Single changes to a minibinder for a GFO/IDH/MocA-like oxidoreductase

The target is a GFO/IDH/MocA-like oxidoreductase domain-containing protein from Alicyclobacillaceae.

Target sequence: MTGIHLVNPSLRALPEYALARERVVTGQLGTIGTAYTFCGGACPWDVQTPSGDTAPQEVSIFDWMLPDFDFLRWCFGEVERVYAKHRGVSEKRRVHHAFVSLRFATGVIASAEASWAYPPGLQREFEIAGSEGLLRHRSGAPSGLEAYVWPPQSAPSLLSMETGPSTEMSEEDVREALRISNALCESATTGCAVTLGGGCSCV

Starting binder, the first reference: GRRRLEPIMALVYRFAGYVVVRGLFEDEDGRIVRVNAITQDYVIQPDYVDVLLRSDGRRFLARIDAEDLTDDPEDDPPVELTEL

Predicted starting complex, target first:
């Protein structure tokens, strides 16, 4: 950890993400079927860094998404298979989009999207859907976390709690998120889904 | 009228009675449109599923080949949208 700096901060420290994870693991959404995350911002190596260092020219958009992968793993457990596609909208202006699919060992399907077509700063969204309800969050919205209950009501409940970070990414969490990122990079290169051998690897 | 959107990249699948369509599309003017929809508003046919999608206040119709609409997606099938 001390020798590796995340480009973007851990999502575990964000109140809406921590609350969503708590509701997932306590079963309040029932059986989870799908989830979605989004992160939009500017390319971190596009111009000079404040320190004068240039980020590695090969920093992948998937490495930029590491907090998203950690959040999804934190919610749903071991990732079994990944698929990714990315598209440079303009190589000269370094505008990239990435679209990621993760299948978890439990059968949950999550998608994650990232875009470098945004201004500096982070625009974030997520959605988690289960048999009993749906959680939705969008940065910049007037309220933090929206919860929908099935059968649907006319309006969502607005959830808020004062949640300080009580869980940090361990060194193992960082390594696992990097393993996912590397598999996604392979997937984007080959055009094929990649199966992770993590949980099923031989000793 | 009706406007067509071509997929740049898309994820399409089923779970628990929902159809999920997420991705990036390009409209006839070359504009990029993000679609993120999860819906139960669809009609199953033998060879395809007609799906009504709502995303960011816009409505889209998709016809998804049945062979492409699985519960374990491994790629991005071509899905065209028609905006209503």
């Amino acid at each position: 950890m001390t020798g590796i700096h995340l480009v973007n901060p851990s999502l575990r420290a964000l109140p809406e993400y921590a609350l969503a994870r708590e509701r997932v693991v306590t079963g309040q959404l029932g059986t989870i079927g799908t989830a979605y995350t989004f992160c939009g911002g500017a390319c971190p190596w596009d111009v000079q860094t404040p320190s004068g260092d240039t980020a590695p020219q090969e920093v992948s958009i998937f490495d930029w998404m590491l907090p998203d992968f950690d959040f999804l793993r934190w919610c749903f457990g071991e990732v079994e298979r990944v698929y990714a596609k990315h598209r440079g909208v303009s190589e000269k202006r370094r505008v990239h989009h990435a679209f990621v699919s993760l299948r978890f060992a439990t059968g949950v399907i999550a998608s994650a999207e990232a875009s470098w077509a945004y201004p500096p700063g982070l625009q974030r969204e997520f959605e988690i859907a289960g048999s009993e309800g749906l959680l939705r969050h969008r940065s910049g919205a007037p309220s933090g976390l929206e919860a929908y209950v099935w059968p649907p009501q006319s309006a969502p409940s607005l959830l808020s709690m004062e949640t300080g970070p009580s869980t940090e990414m361990s060194e193992e969490d960082v390594r696992e998120a990097l393993r996912i990122s590397n598999a996604l990079c392979e997937s984007a290169t080959t055009g094929c889904a990649v199966t992770l051998g993590g949980g099923c690897s031989c000793v | 009228g009706r406007r067509r959107l071509e997929p740049i990249m898309a994820l399409v699948y089923r779970f628990a009675g929902y159809v999920v369509v997420r991705g990036l599309f390009e409209d006839e003017d070359g504009r990029i449109v993000r679609v993120n929809a999860i819906t139960q508003d669809y009609v199953i046919q033998p060879d395809y599923v007609d799906v009504l999608l709502r995303s960011d206040g816009r409505r889209f119709l998709a016809r998804i080949d049945a062979e492409d609409l699985t519960d374990d997606p491994e790629d991005d099938p071509p899905v065209e949208l028609t905006e209503l």

All structures and changes in binding described here are computed by a model that judges predicted interfaces, and none is measured.

Q: Binder Asp71 lies in a loop and only grazes the target's Arg103 and Ile109. What does Asp71Trp do?

A: The candidate scores far below the reference. The model cannot place it reliably on the target, so its contacts are unknown. The large indole may be hard to accommodate in this loop.

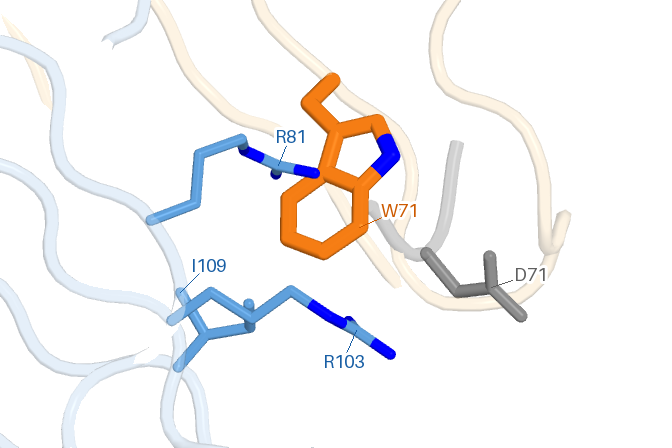
Asp71Trp laid onto the reference pose near target Arg81, Arg103 and Ile109, with the old side chain gray, the new one orange and target residues blue. Here and below, any dashes link polar atoms that lie close in one sampled model; only those that persist from model to model count as bonds in the text.

Q: Next door, binder Asp72 forms a salt bridge with target Arg103. How does Asp72Glu fare?

A: Predicted binding is greatly reduced, and no dependable pose emerges. Glutamate keeps the charge but adds a methylene, which suggests that length matters here.

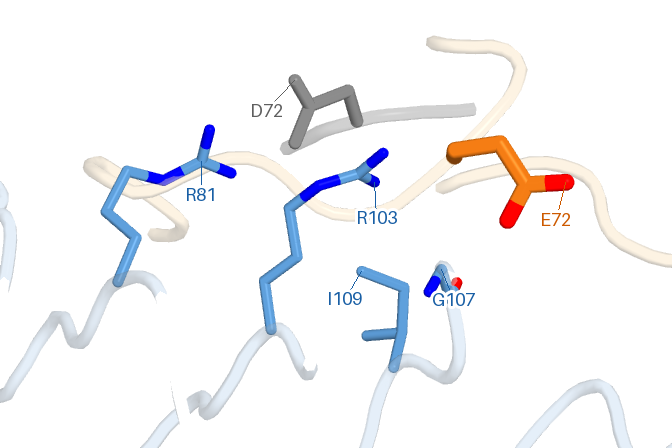
Asp72Glu overlaid on the reference pose, with target Arg81, Arg103 and Ile109.

Q: What if the same partner of target Arg103 becomes a neutral amide, Asp72Gln?

A: This candidate comes out far behind in the prediction, with an uncertain placement. Glutamine cannot form a salt bridge, but since glutamate fares poorly too, their shared extra length is a plausible cause.

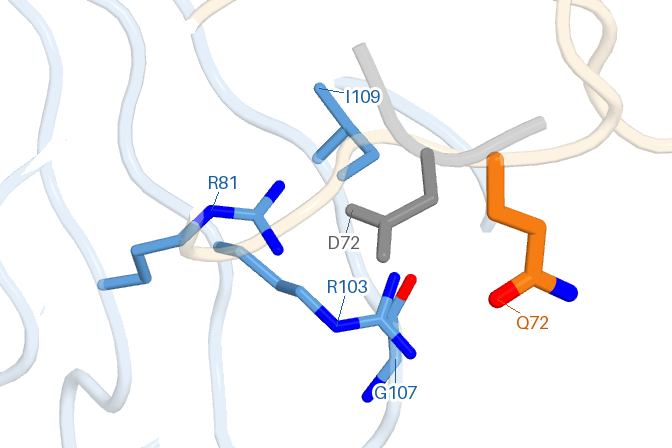
Asp72Gln overlaid on the reference pose, with target Arg81, Arg103 and Ile109.

Q: Binder Glu74, in the same loop, rests against target Arg81 and pairs with its charge. What follows from Glu74Lys?

A: Predicted affinity is much lower, and the model settles on no trustworthy complex. Lysine probably replaces attraction to the arginine with repulsion.

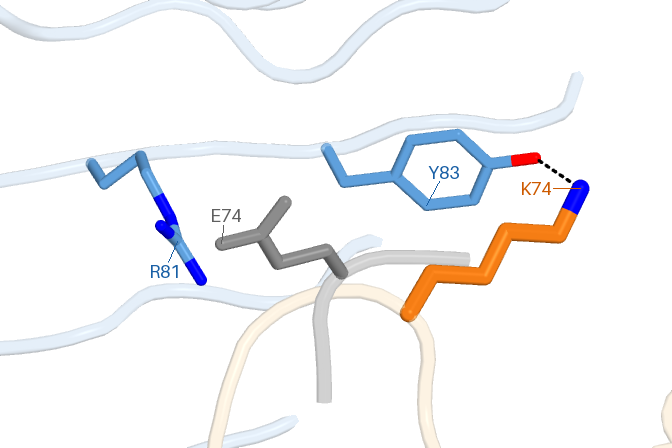
Glu74Lys with target Arg81 and Tyr83.

Q: In the binder's first strand, Leu11 lies against target Phe99 and Ser101. How does Leu11His compare?

A: It is inferior by the score. Histidine still touches Phe99 but no longer Ser101. Elsewhere, binder Met9 gains contact with target Ala98, while binder Asp76 loses its hydrogen bond to target Tyr83. A polar ring likely suits this spot less well than a nonpolar chain.

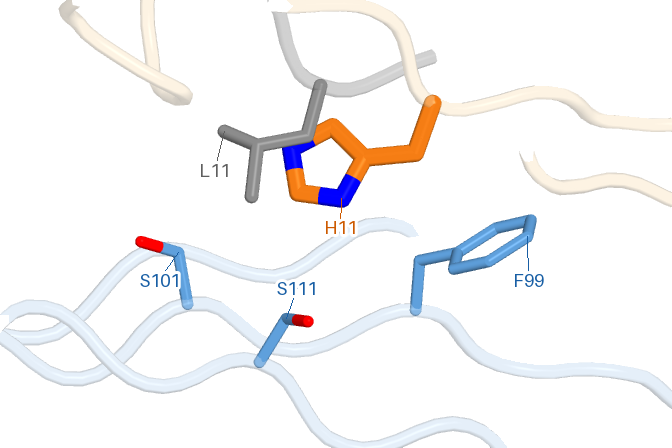
Leu11His with target Phe99, Ser101 and Ser111.

Q: And what about Leu11Ile, an isomer at that same contact with target Phe99 and Ser101?

A: It scores far below the reference, without a reliable pose. Isoleucine is similarly hydrophobic but branches closer to the backbone, so shape appears to count as well.

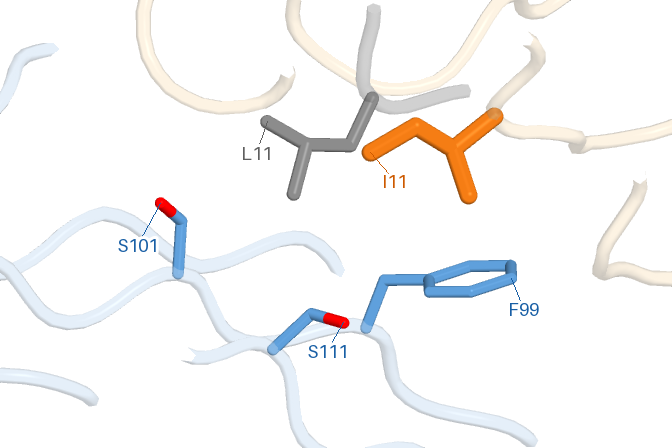
Leu11Ile with target Phe99, Ser101 and Ser111.

Q: Back in the loop, binder Asp75 leans on target Tyr83. What is the effect of Asp75Val?

A: Predicted binding is sharply reduced, and the binder's position becomes uncertain. Valine removes a negative charge from a loop facing basic target residues and may also restrict its backbone.

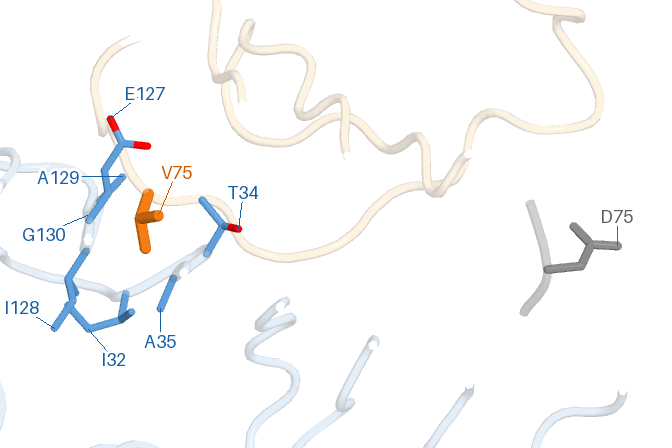
Asp75Val overlaid on the reference pose, with target Thr34, Glu127 and Ala129 among the residues drawn.

Q: How does Asp71Glu fare, at the binder position that brushes target Arg103 and Ile109?

A: The candidate is far inferior by the score and has no credible pose. Such slight contacts do not explain this. Both replacements are larger than aspartate, which may help hold the loop in shape.

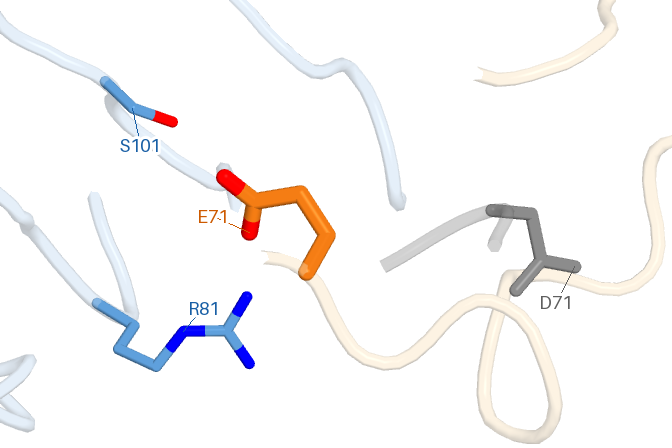
Asp71Glu overlaid on the reference pose, with target Arg81 and Ser101.

Q: In the binder's third strand, Ile38 makes only glancing contact with target Thr34, Glu127 and Ala129. What does Ile38Leu do?

A: Predicted affinity is much higher, and this candidate becomes the reference. Leucine reaches target Trp150. Binder Met9 also gains contact with target Ala84, and new hydrogen bonds join binder Arg22 to the backbone of target Ala35 and binder Arg34 to target Tyr118. Moving the branch outward may let the whole binder seat better.

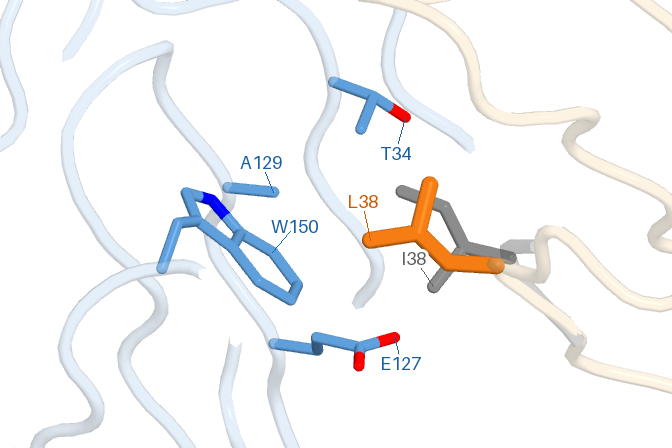
Ile38Leu with target Thr34, Glu127, Ala129 and Trp150.

Q: With Leu38 in place, binder Asp72 still pairs with target Arg103. What does Asp72Glu do in this setting?

A: It comes out far behind in the prediction, again with no dependable placement. The apparent preference for the short acid persists.

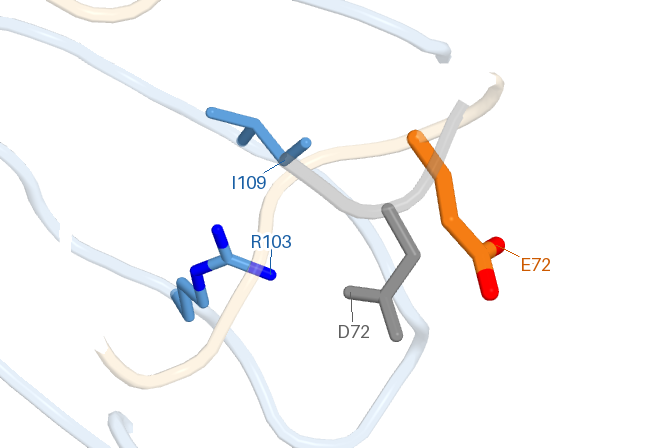
Asp72Glu overlaid on the reference pose, with target Arg103 and Ile109.

Q: Binder Tyr13, in the first strand, hydrogen-bonds to target Thr34 and lies against both Thr34 and Ile109. What comes of Tyr13Phe?

A: Predicted binding is improved, and the new reference carries both Leu38 and Phe13. The hydrogen bond goes, but the ring keeps its packing partners. Binder Met9 gains target Val100, binder Leu11 gains target Ile109, and binder Arg22 hydrogen-bonds to target Ser111. Binder Phe15 and Leu38 lose contact with target Thr34 and Trp150, respectively. A hydroxyl costs energy to strip of water, and its bond here may not repay that cost.

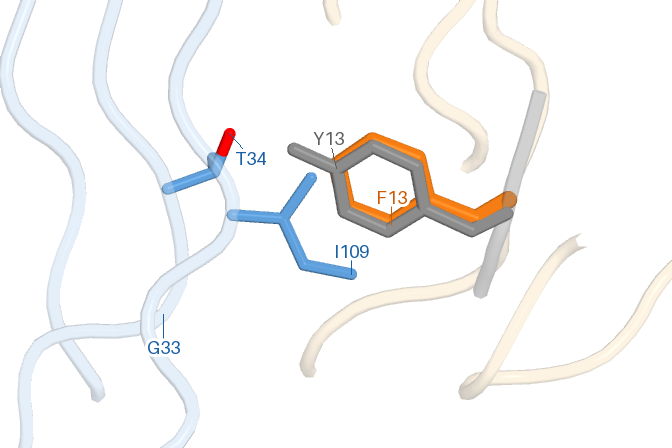
Tyr13Phe with target Gly33, Thr34 and Ile109.

Q: Loop residue Asp76 of the binder touches target Tyr83 and forms a salt bridge with target Lys85. How does Asp76Glu compare?

A: It scores far below the reference. Glutamate stays against Tyr83 but loses the bridge. Binder Glu74 pairs with target Arg81, while binder Met9 leaves target Ala84 and Val100, and binder Leu11 leaves target Ile109. The longer chain probably misplaces the charge and disturbs nearby packing.

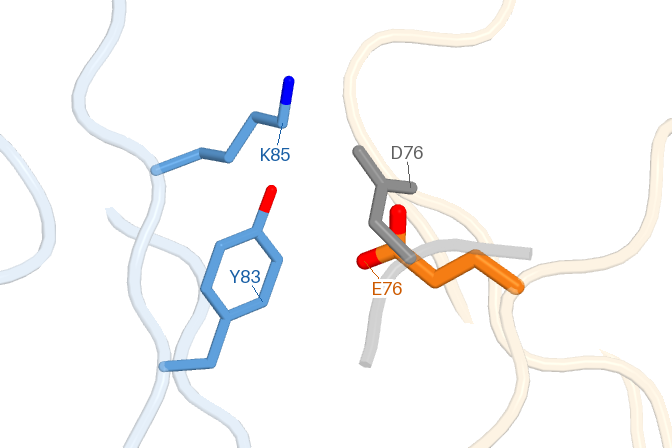
Asp76Glu with target Tyr83 and Lys85.

Q: In the binder's second strand, Glu26 makes a salt bridge with target Arg87. What happens with Glu26Asp?

A: Predicted affinity is much lower. The bridge survives, but binder Met9 loses target Val100, and target Arg103 loses its backbone hydrogen bond with binder Glu74 and its salt bridge with binder Asp75. The local contact does not account for the drop; perhaps reaching Arg87 with a shorter chain tugs the binder out of line.

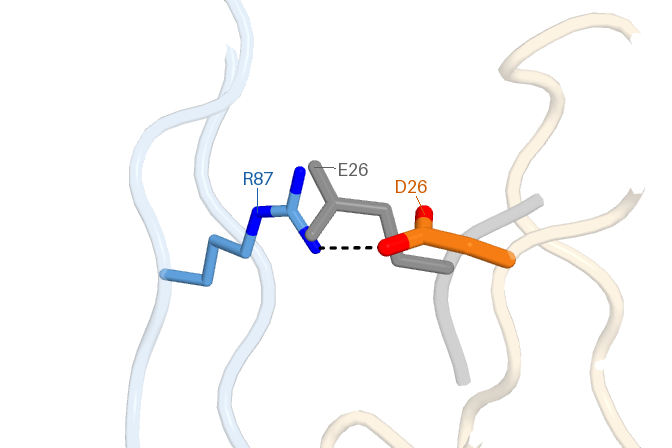
Glu26Asp with target Arg87.

Q: Binder Arg22, also in the second strand, hydrogen-bonds to target Thr34, Ser111 and the Ala35 backbone, and lies along target Tyr36 and Phe99. What does Arg22Thr do?

A: The candidate is far inferior by the score. Threonine keeps only the Phe99 contact. Binder Leu11 and Ile32 lose target Ile109 and Arg87, respectively, and binder Arg34 loses its hydrogen bond to target Tyr118. Threonine is probably too short to fill the space.

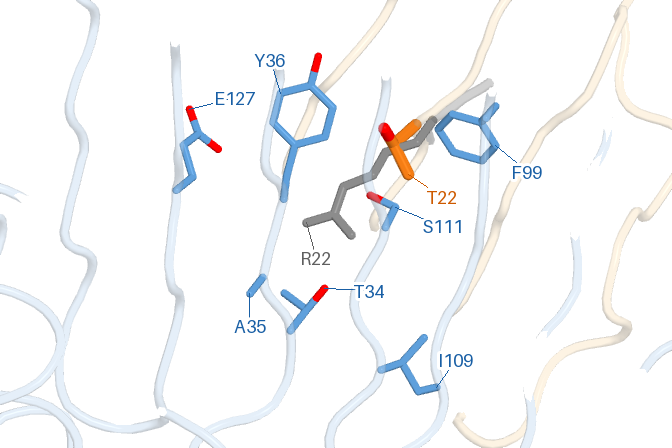
Arg22Thr with target Thr34, Ala35, Tyr36, Phe99 and Ser111.

Q: Binder Leu11 now sits against target Phe99 and Ile109. How does Leu11Phe fare?

A: Predicted binding is greatly reduced. The ring touches target Tyr83, Lys85, Phe99, Val100 and Ser101, and the binder shifts. Its Met9 trades target Tyr83, Ala84 and Val100 for His86 and Arg87, and its Ala10 gains a backbone hydrogen bond to target Lys85. The ring seems to crowd out Met9, so broader contact need not mean a better fit.

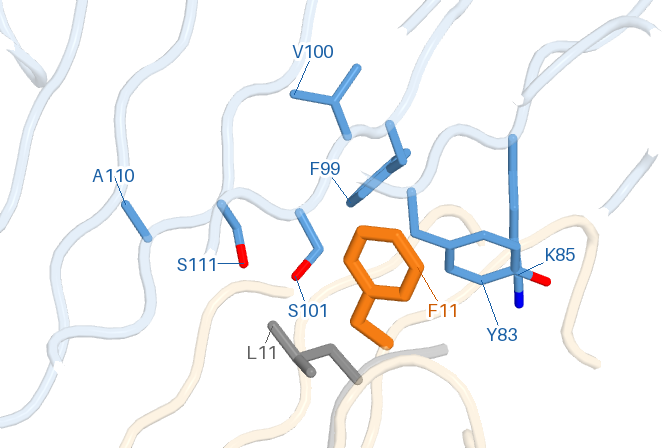
Leu11Phe with target Tyr83, Lys85, Phe99, Val100 and Ser101.

Q: What about Arg22Met, where the binder's arginine bonds to target Thr34, Ala35 and Ser111 and rests on Tyr36 and Phe99?

A: Predicted binding is essentially unchanged, and the reference stays. Methionine gives up the hydrogen bonds but lies against Tyr36, Phe99 and Ser111. The binder moves: its Ile8 gains a backbone hydrogen bond to target Arg87, and its Met9 swaps target Tyr83, Ala84 and Val100 for His86 and Arg87. Nonpolar packing and the new seating may offset the lost bonds.

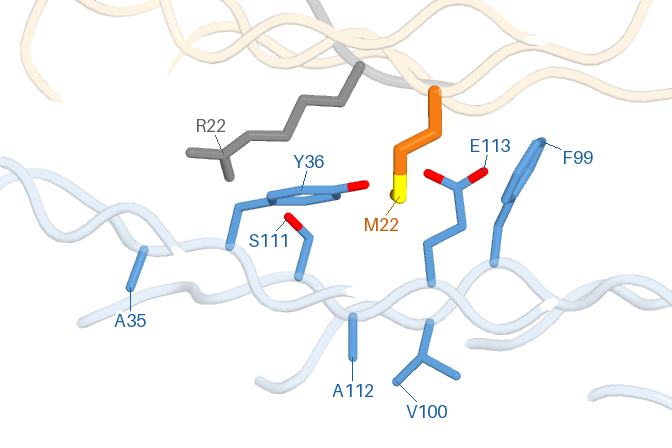
Arg22Met with target Ala35, Tyr36, Phe99 and Ser111.

Q: And how does Arg22Gln compare, starting from those same hydrogen bonds and contacts with target Tyr36 and Phe99?

A: It comes out far behind in the prediction. Glutamine keeps Phe99 and the Ser111 bond but loses Tyr36, Thr34 and Ala35. Binder Met9 exchanges target Tyr83, Ala84 and Val100 for His86, binder Leu38 meets target Thr34, and binder Glu74 pairs with target Arg81. Arginine and methionine both touch Tyr36, whereas threonine and glutamine do not, suggesting that this packing matters more than charge.

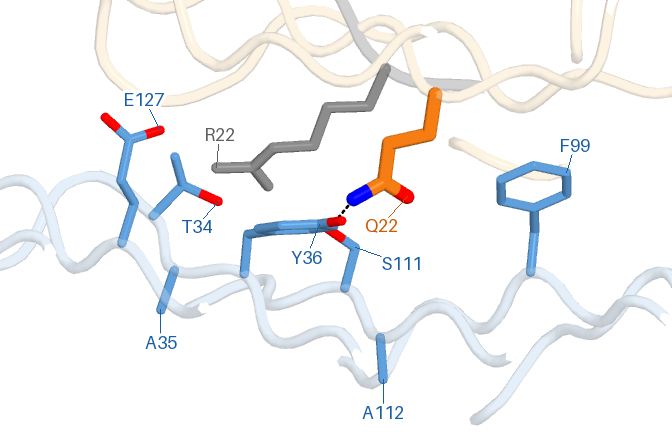
Arg22Gln with target Thr34, Ala35, Tyr36, Phe99 and Ser111.

The best design overall carries Ile38Leu and Tyr13Phe. It scores far above the starting binder, and its interface is predicted with confidence.

Final sequence: GRRRLEPIMALVFRFAGYVVVRGLFEDEDGRIVRVNALTQDYVIQPDYVDVLLRSDGRRFLARIDAEDLTDDPEDDPPVELTEL

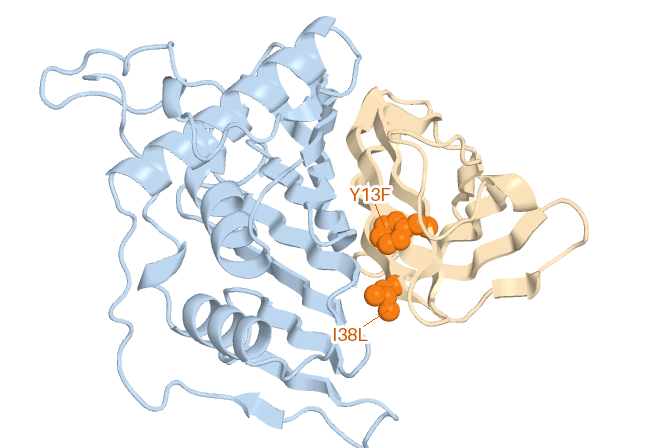
The whole final complex, with the target pale blue, the binder pale orange and the side chains that differ from the start as orange spheres.

For this target, the predictions favor well-fitted nonpolar side chains across the strands around its Thr34, Phe99 and Ile109. In the binder, that means leucine at 11, phenylalanine over tyrosine at 13, and leucine over isoleucine at 38. Binder position 22 appears to need a long chain that reaches target Tyr36, either arginine or methionine. Binder Met9, Phe15 and Leu24 add packing, and binder Arg34 pairs with target Glu113 and Glu125, although these positions are not varied.

The predictions also favor acids of particular lengths opposite the target's basic residues: binder Glu26 for Arg87, Asp72 for Arg103, Asp75 for Arg81 and Arg103, and Asp76 for Lys85, with the loop's Asp71 and Glu74 retained. They argue against removing or reversing the loop's charges, treating aspartate and glutamate as interchangeable, putting a ring or an early branch at binder position 11, and placing a shorter polar side chain at 22.